# Designing a minibinder against a tail fiber assembly protein

The target is a tail fiber assembly protein from Enterobacteriaceae, or possibly one domain of it. Its binding site consists of β-strand residues and neighbouring loops.

Target sequence: MNEQIEAVLNESGITISAGVKTIYNFRAETGEFTGSNKEFLPIGVGIPACSTLIPNPICEPGHVAIYDVGLQVWLVEEDHRGEVAYSIEDGKPTEISDIGPIPEGYTLLQPNTAANEWDGTKWIVNKQKAKELAVLEAEKKRESLLAVANTECNELMIDYNLGLLTEEQTEELKSWRIYIRELKVVVTENAPEIKWPKSPSDS

Starting minibinder, 76 residues: SFYYNKEVVFPKMSEKTRKYVEKLIEEGEADVEEILEFFRENDEKAYEKLKLAKEKYGLKSAKKMVKYILAIFGNQ

Backbone model:
């Protein structure tokens, strides 16, 4: 038996016949639905703070129910929290932490490179920026390869001056010196179409 | 989208109100004050909530008004 007796409340929200009511809870700060429960209400009390007798709506995935106390209605809002959005101006990521639609000036579409720019619906390649980045990358690669080659040469050069190199080591020194010369004449402004000289260490 | 399911909401409206709201959805260009006046004449409880929503959220378009109209009736 006995079904729980349902409470009756007057228009002021005060219980006039004791019993049970299902209440729908929400966060004080945001109004976000947090769950429902059955609450026993004695005569003379209202429902708990941050709750309503109005059932929350069923929300589609990607949405949440937000209670508006002044309007006494549930609103359905987009929920992108935890998703990463990208500024359409500079492609910089930010994690969405607020309930609501994706902020103006942002997209969920990730740019592929620093050379991307936004055309209003998608990321496209900015050819001028892509060229500038390719040249910068080529310059960094040349400096890195030169640093390695100079290190290899320095030890061999000392031993060469002392007459300590084998014939094979003498040929190795020559190949590193040729490689350094070839690196120095690379025109990095031809990036990305650069034919890099082959390192002696590849053999 | 954050749209209420109209199949659930529309049966909760009078036929006059439902037809009006369907027109707002299709046309999308009604003046906000005209929308308020319709509800003032035809459903005072909805009018009061919609007026509060307009003030609280700064509703300036028929599309935004429709969102709150559907929420008000969907919660009945």
């Amino acid at each position: 038996m006995n079904e729980q007796i349902e409470a009756v409340l007057n228009e002021s929200g005060i219980t006039i016949s004791a019993g049970v009511k299902t209440i729908y809870n929400f966060r004080a700060e945001t109004g976000e639905f947090t769950g429902s429960n059955k609450e026993f209400l004695p005569i003379g009390v209202g429902i708990p703070a941050c709750s309503t007798l109005i059932p929350n709506p069923i929300c589609e995935p990607g949405h949440v129910a937000i209670y508006d106390v002044g309007l006494q209605v549930w609103l359905v809002e987009e929920d992108h929290r935890g998703e990463v959005a990208y500024s359409i101006e500079d492609g910089k990521p930010t994690e969405i932490s607020d309930i609501g639609p994706i902020p103006e000036g942002y997209t969920l579409l990730q740019p592929n490179t620093a050379a991307n720019e936004w055309d209003g619906t998608k990321w496209i390649v900015n050819k001028q920026k892509a060229k500038e980045l390719a040249v910068l990358e080529a310059e960094k690669k040349r400096e890195s390869l030169l640093a390695v080659a100079n290190t290899e040469c320095n030890e061999l050069m000392i031993d060469y001056n002392l007459g300590l190199l084998t014939e094979e080591q003498t040929e190795e020194l020559k190949s590193w010196r040729i490689y350094i010369r070839e690196l120095k004449v690379v025109v990095t402004e031809n990036a990305p179409e650069i034919k890099w000289p082959k390192s002696p260490s590849d053999s | 989208s954050f749209y209420y399911n109209k199949e659930v909401v529309f049966p909760k409206m009078s036929e006059k109100t439902r037809k009006y709201v369907e027109k707002l959805i299709e046309e999308g260009e009604a003046d906000v004050e005209e929308i308020l006046e319709f509800f003032r004449e035809n459903d005072e409880k909805a009018y009061e909530k919609l007026k509060l929503a307009k003030e609280k959220y700064g509703l300036k378009s028929a599309k935004k008004m429709v969102k709150y109209i559907l929420a008000i009736f969907g919660n009945q």

Every structure and binding outcome here is a computational prediction rather than a measurement. Each trial alters the current lead, the best design so far, and is compared with it.

## 1. K45Q

Binder Lys45, in helix 4, makes no lasting target contact. Does K45Q make the association less stable?

No, predicted stability is about the same. Glutamine also stays clear of the target, which probably explains why. The starting design remains the current lead.

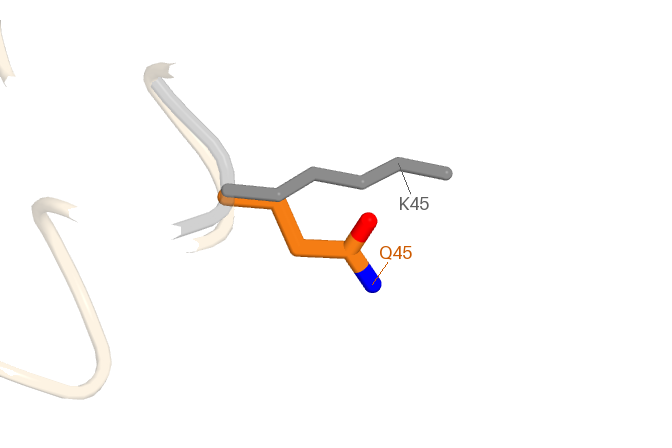
K45Q, with the old side chain gray and the new one orange; target residues, blue in close-ups, are too distant to appear. Here and below, any dashes link polar atoms that lie close in one sampled model; a bond that most other predictions lack is treated as absent in the text.

## 2. Y57S

Binder Tyr57, in helix 4, hydrogen-bonds to target Asp68. Is Y57S good or bad for binding?

Bad, according to the prediction. The variant cannot be placed reliably on the target. Serine keeps a hydroxyl but may be too short to reach Asp68. Tyrosine stays.

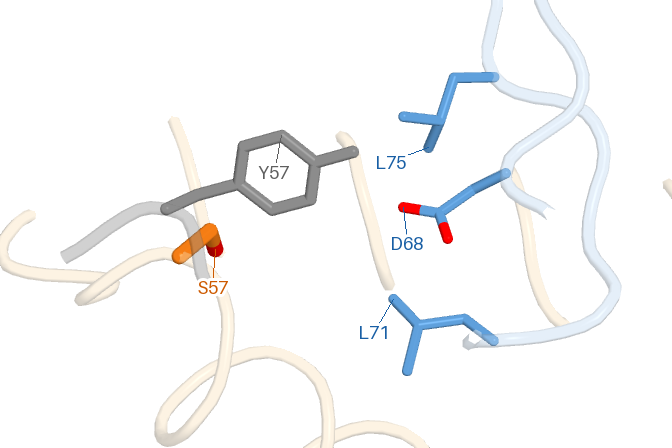
Y57S with target Asp68, Leu71 and Leu75.

## 3. K49W/K56N

In binder helix 4, Lys49 rests against target Leu71 and hydrogen-bonds to its backbone, while Lys56 forms a salt bridge with target Asp68. Does K49W/K56N enhance affinity over the current lead?

No, predicted affinity is greatly diminished, and the binding geometry is uncertain. Losing either lysine's polar contact could be responsible, as could tryptophan's bulk. Neither substitution is kept.

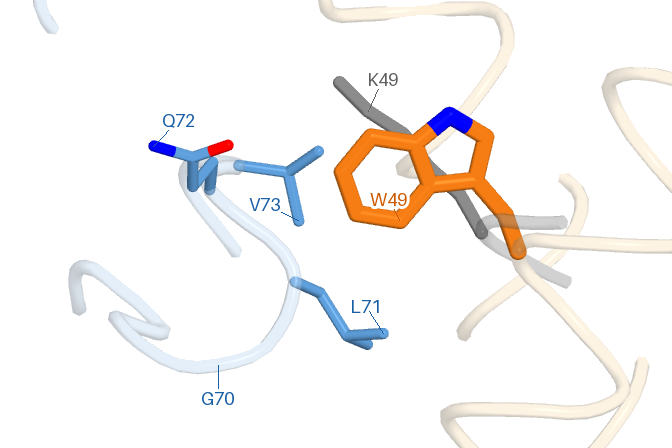
K49W with target Gly70, Leu71, Gln72 and Val73.

## 4. Y68V

Binder Tyr68, in helix 5, lies against target Leu75. What consequence does Y68V have for binding?

Predicted binding becomes stronger, and the variant becomes the current lead. Valine touches target Leu71 instead. Binder Ala71 now meets target Val73, and binder Tyr3 hydrogen-bonds to the backbone of target Glu60, although binder Tyr4 loses its contact with target Pro57 and its bond to target Trp74. The smaller side chain may let helix 5 settle differently against the strand.

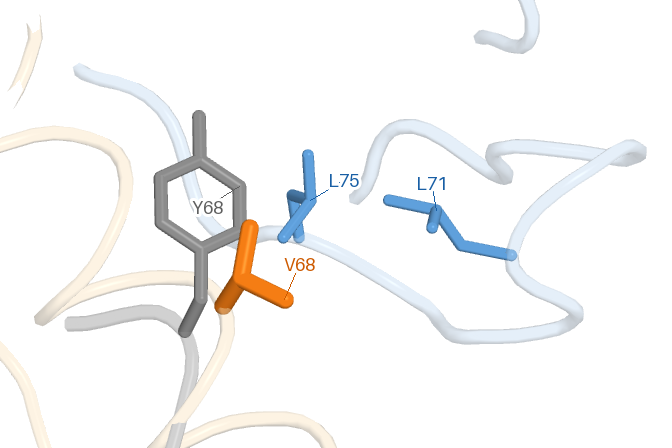
Y68V with target Leu71 and Leu75.

## 5. N75S

Binder Asn75, in helix 5, touches target Val73 and Trp74 and hydrogen-bonds to the Trp74 backbone. Does N75S compromise recognition of the target?

No, predicted recognition improves, and N75S joins Y68V in the current lead. Serine keeps the backbone bond and the Val73 contact. Binder Tyr4 regains target Pro57 and binder Tyr57 meets target Leu75, while binder Tyr3 loses its bonds to target Ile58 and Glu60. Making the same hydrogen bond with a shorter side chain may allow a closer fit.

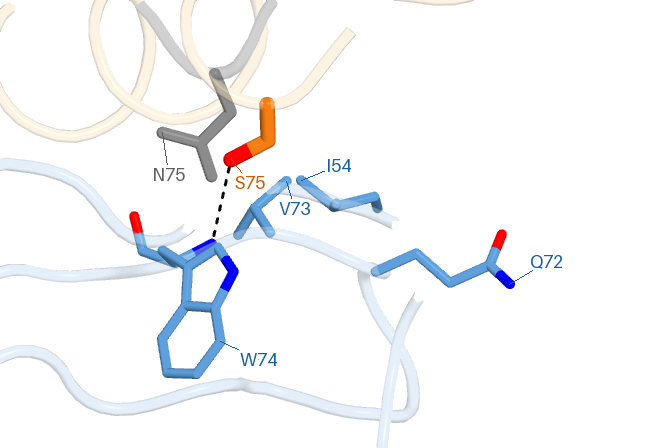
N75S with target Ile54, Gln72, Val73 and Trp74.

## 6. A71L

Binder Ala71, in helix 5, only grazes target Val73, Trp74 and Leu75. Does A71L make the association less stable?

Yes, the modelled association becomes far less stable, so alanine stays. No dependable bound arrangement emerges, leaving no contacts to explain why leucine fares poorly in this design.

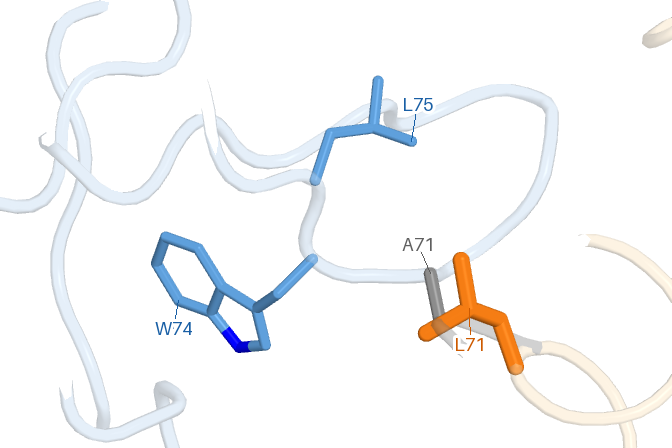
A71L with target Trp74 and Leu75.

## 7. K63E

Binder Lys63, in helix 5, has no consistent partner on the target. Is K63E good or bad for binding?

Neither, as predicted here, and it is not kept. Glutamate finds no partner either, although binder Lys49 gains a packing contact with target Leu71. The reversed charge is probably too remote to matter.

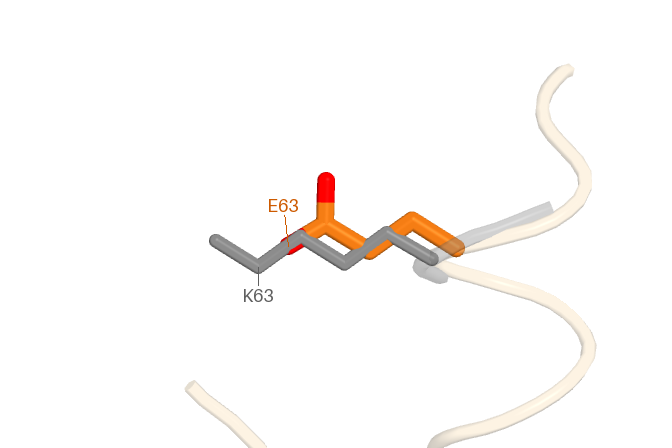
K63E, with no target residue near enough to draw.

## 8. S1K

Binder Ser1 opens the N-terminal loop and has no persistent target contact. Does the S1K variant show enhanced affinity?

No, computed affinity is comparable, and serine stays. Lysine forms no lasting interaction, even with target Glu60 nearby, perhaps because the chain end is mobile.

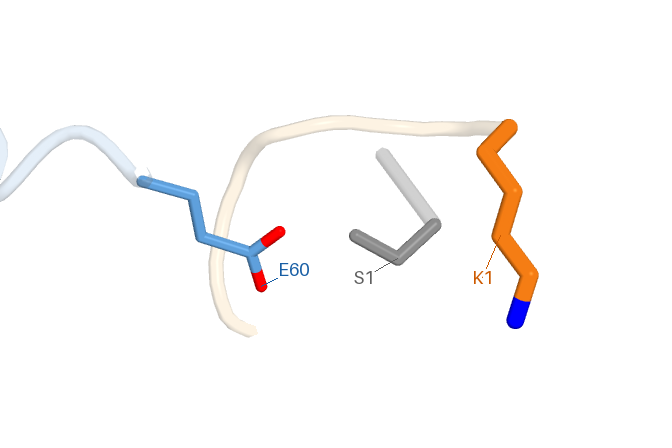
S1K with target Glu60.

## 9. Y4F/V68F

In the current lead, binder loop residue Tyr4 touches target Pro57 and Val76 and hydrogen-bonds to the target Trp74 backbone. Binder Val68 now lacks a lasting contact. What does Y4F/V68F do to binding?

Little; predicted binding is essentially unchanged, and the pair is set aside. Phe4 loses the hydrogen bond but nestles against Pro57, Trp74 and Val76, while Phe68 reaches target Leu75. Added nonpolar contact may offset the missing hydroxyl.

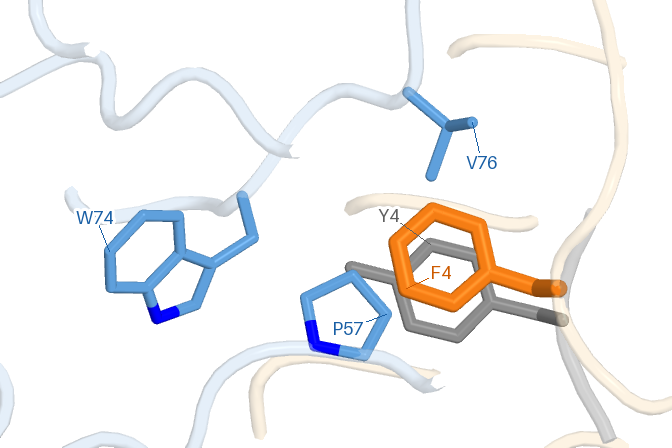
Y4F with target Pro57, Trp74 and Val76.

## 10. A71V

Binder Ala71 brushes target Val73, Trp74 and Leu75. Does A71V compromise recognition?

Yes, predicted recognition is severely compromised, and alanine stays. Valine presses against Val73, while binder Tyr57 loses target Leu75. Valine branches close to the backbone, which suits helices poorly and may disturb the neighbouring fit.

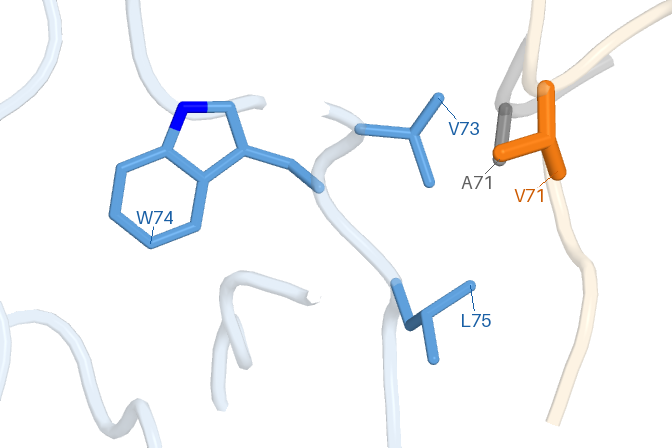
A71V with target Val73, Trp74 and Leu75.

## 11. Y4G/K49D

Binder Tyr4 engages target Pro57, Trp74 and Val76, and binder Lys49 bonds to the backbone of target Leu71. Does Y4G/K49D destabilize the association?

Yes, computed stability falls sharply, and the pair is dropped. The binder's placement is uncertain. Glycine removes the ring, and aspartate cannot normally donate a hydrogen bond to a backbone carbonyl, so either could contribute.

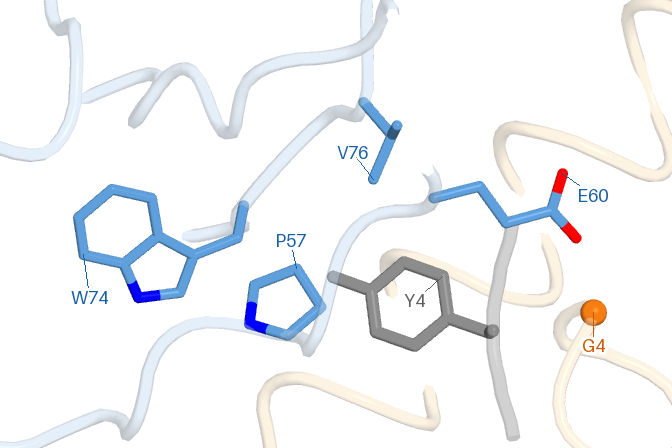
Y4G, overlaid on the earlier design's pose, with target Pro57, Glu60, Trp74 and Val76.

## 12. L52A

Binder Leu52, in helix 4, leans on target Leu71. Is L52A good or bad for binding?

Neither good nor bad in the prediction, so leucine stays. Alanine only skims target Leu71, and binder Ala53 loses contact with it too. This nonpolar contact appears to contribute little.

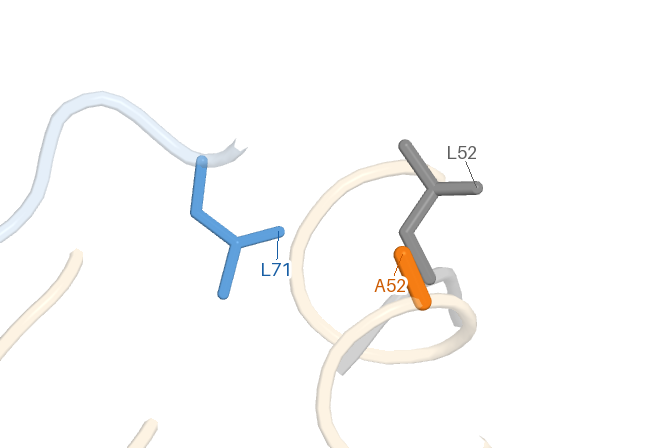
L52A with target Leu71.

## 13. K49R

Binder Lys49 hydrogen-bonds to the backbone of target Leu71. Does K49R enhance affinity over the current lead?

No, predicted affinity is diminished, and lysine stays. Arginine keeps the charge and bonds to the backbones of target Leu71 and Gln72, so the contacts do not explain the decline. An extra hydrogen bond need not be a net gain.

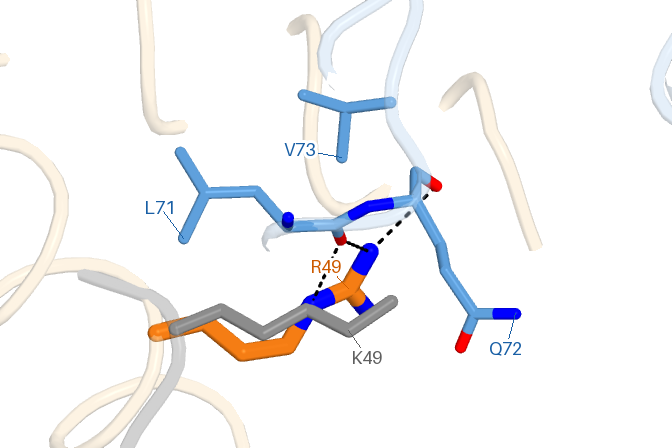
K49R with target Leu71, Gln72 and Val73.

## 14. Y4F/K49A

Binder Tyr4 lies against target Pro57 and Val76 and bonds to the target backbone at Trp74, as binder Lys49 does at Leu71. What consequence does Y4F/K49A have for binding?

Predicted binding becomes much weaker, and neither substitution is kept. Phe4 has no lasting contact, Ala49 hardly reaches target Leu71, and binder Ala53 separates from that residue. Because Y4F is tolerated alongside V68F, the lost lysine is a plausible cause, but this pair does not isolate it.

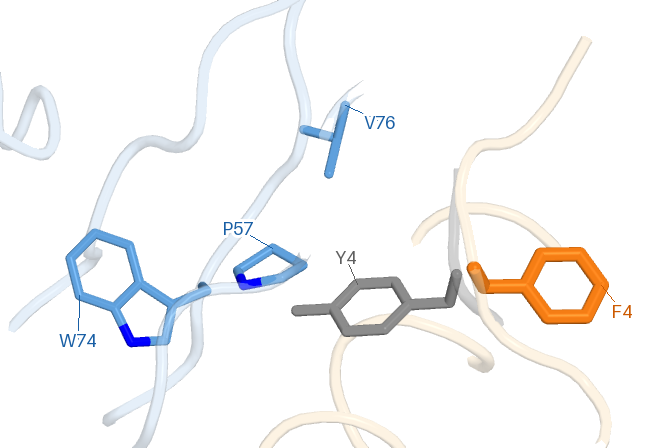
Y4F with target Pro57, Trp74 and Val76.

## 15. S1V

Binder Ser1 has no regular partner on the target. Does S1V compromise recognition?

No, modelled recognition is essentially unaffected, and serine stays. Valine also remains unengaged, suggesting that this side chain matters little.

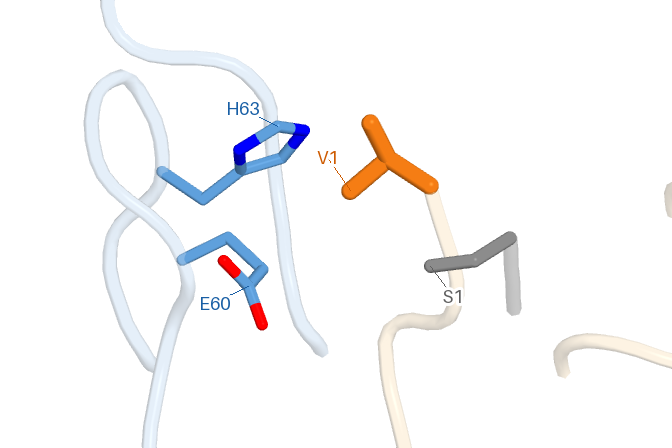
S1V with target Glu60 and His63.

## 16. S1E/Y57H

Binder Ser1 makes no lasting contact, whereas binder Tyr57 bonds to target Asp68 and touches target Leu75. Does S1E/Y57H make the association less stable?

Yes, it is predicted to be far less stable, and the pair is dropped. Glu1 stays free and His57 keeps both interactions, so the contacts offer no explanation. Earlier tolerance at position 1 casts suspicion on histidine, although repulsion between binder Glu1 and target Glu60 is also possible.

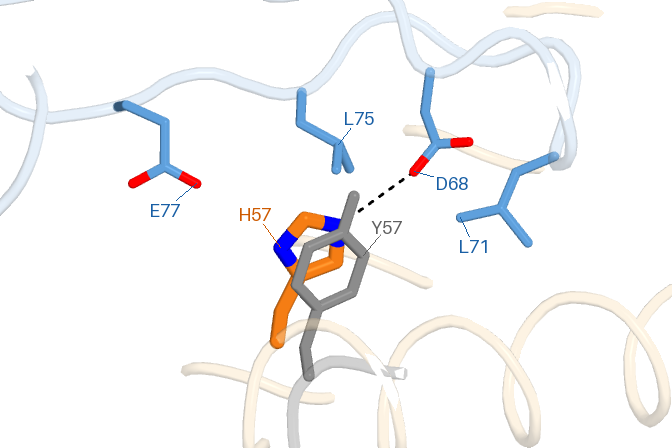
Y57H with target Asp68, Leu71, Leu75 and Glu77.

## 17. F2L/A71L

Binder Phe2, in the N-terminal loop, has no persistent target contact, and binder Ala71 lightly touches target Val73, Trp74 and Leu75. Is F2L/A71L good or bad for binding?

Good, according to the prediction, and the variant becomes the current lead. Binder Leu2 remains unengaged, but binder Leu71 sits against target Pro57, Trp74, Leu75 and Val76. Binder Tyr3 gains a backbone-to-backbone hydrogen bond with target Ile58, while binder Tyr4 bonds to the backbone of target Pro55 and touches target Asn56. Binder Ala53 loses target Leu71.

Since A71L alone fares far worse on the same design, the outcome depends on F2L. That substitution may let the loop rearrange to accommodate leucine at position 71, though F2L alone is untested.

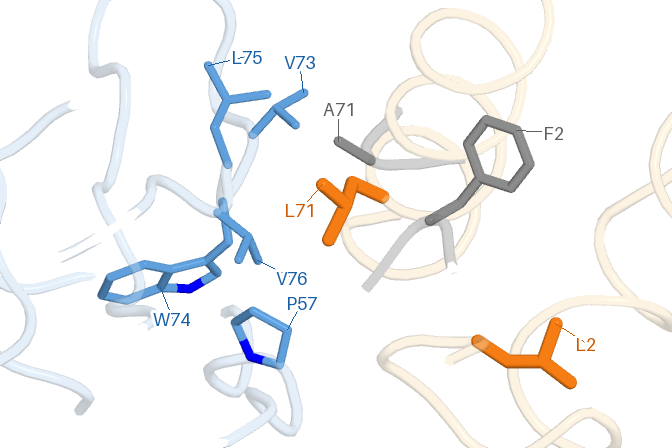
F2L/A71L with target Pro57, Val73, Trp74, Leu75 and Val76.

## Which design comes out best?

The best design carries F2L/Y68V/A71L/N75S. Its predicted binding is far better than the starting design's, and its interface is modelled with confidence.

Final sequence: SLYYNKEVVFPKMSEKTRKYVEKLIEEGEADVEEILEFFRENDEKAYEKLKLAKEKYGLKSAKKMVKVILLIFGSQ

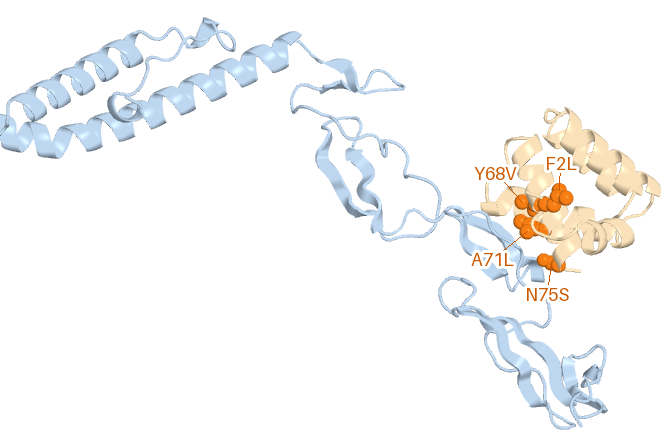
The whole final complex, with the target pale blue, the binder pale orange and the side chains that differ from the start as orange spheres.

## What does this target want from a binder?

The predictions favor nonpolar contact along the target strand from Val73 to Val76 and at target Pro57, combined with hydrogen bonds to exposed backbone. In binder helix 5, Leu71 and Ile72 cover that surface, with Leu71 favored only alongside Leu2. Small, polar Ser75 bonds to the target Trp74 backbone. Valine is preferred to tyrosine at binder position 68, although phenylalanine is tolerated together with Y4F.

In binder helix 4, the predictions favor Lys49 for the backbone of target Leu71, and Tyr57 for target Asp68 and Leu75. Binder Lys56 adds a salt bridge to Asp68, though its separate value is untested. In the binder loop, Tyr3 pairs with the target backbone, and an aromatic ring at position 4 covers target Pro57.

Binder positions 1, 45, 52 and 63 tolerate the single substitutions tried. The predictions argue against replacing Lys49, even with arginine, shortening Tyr57, or enlarging position 71 on its own.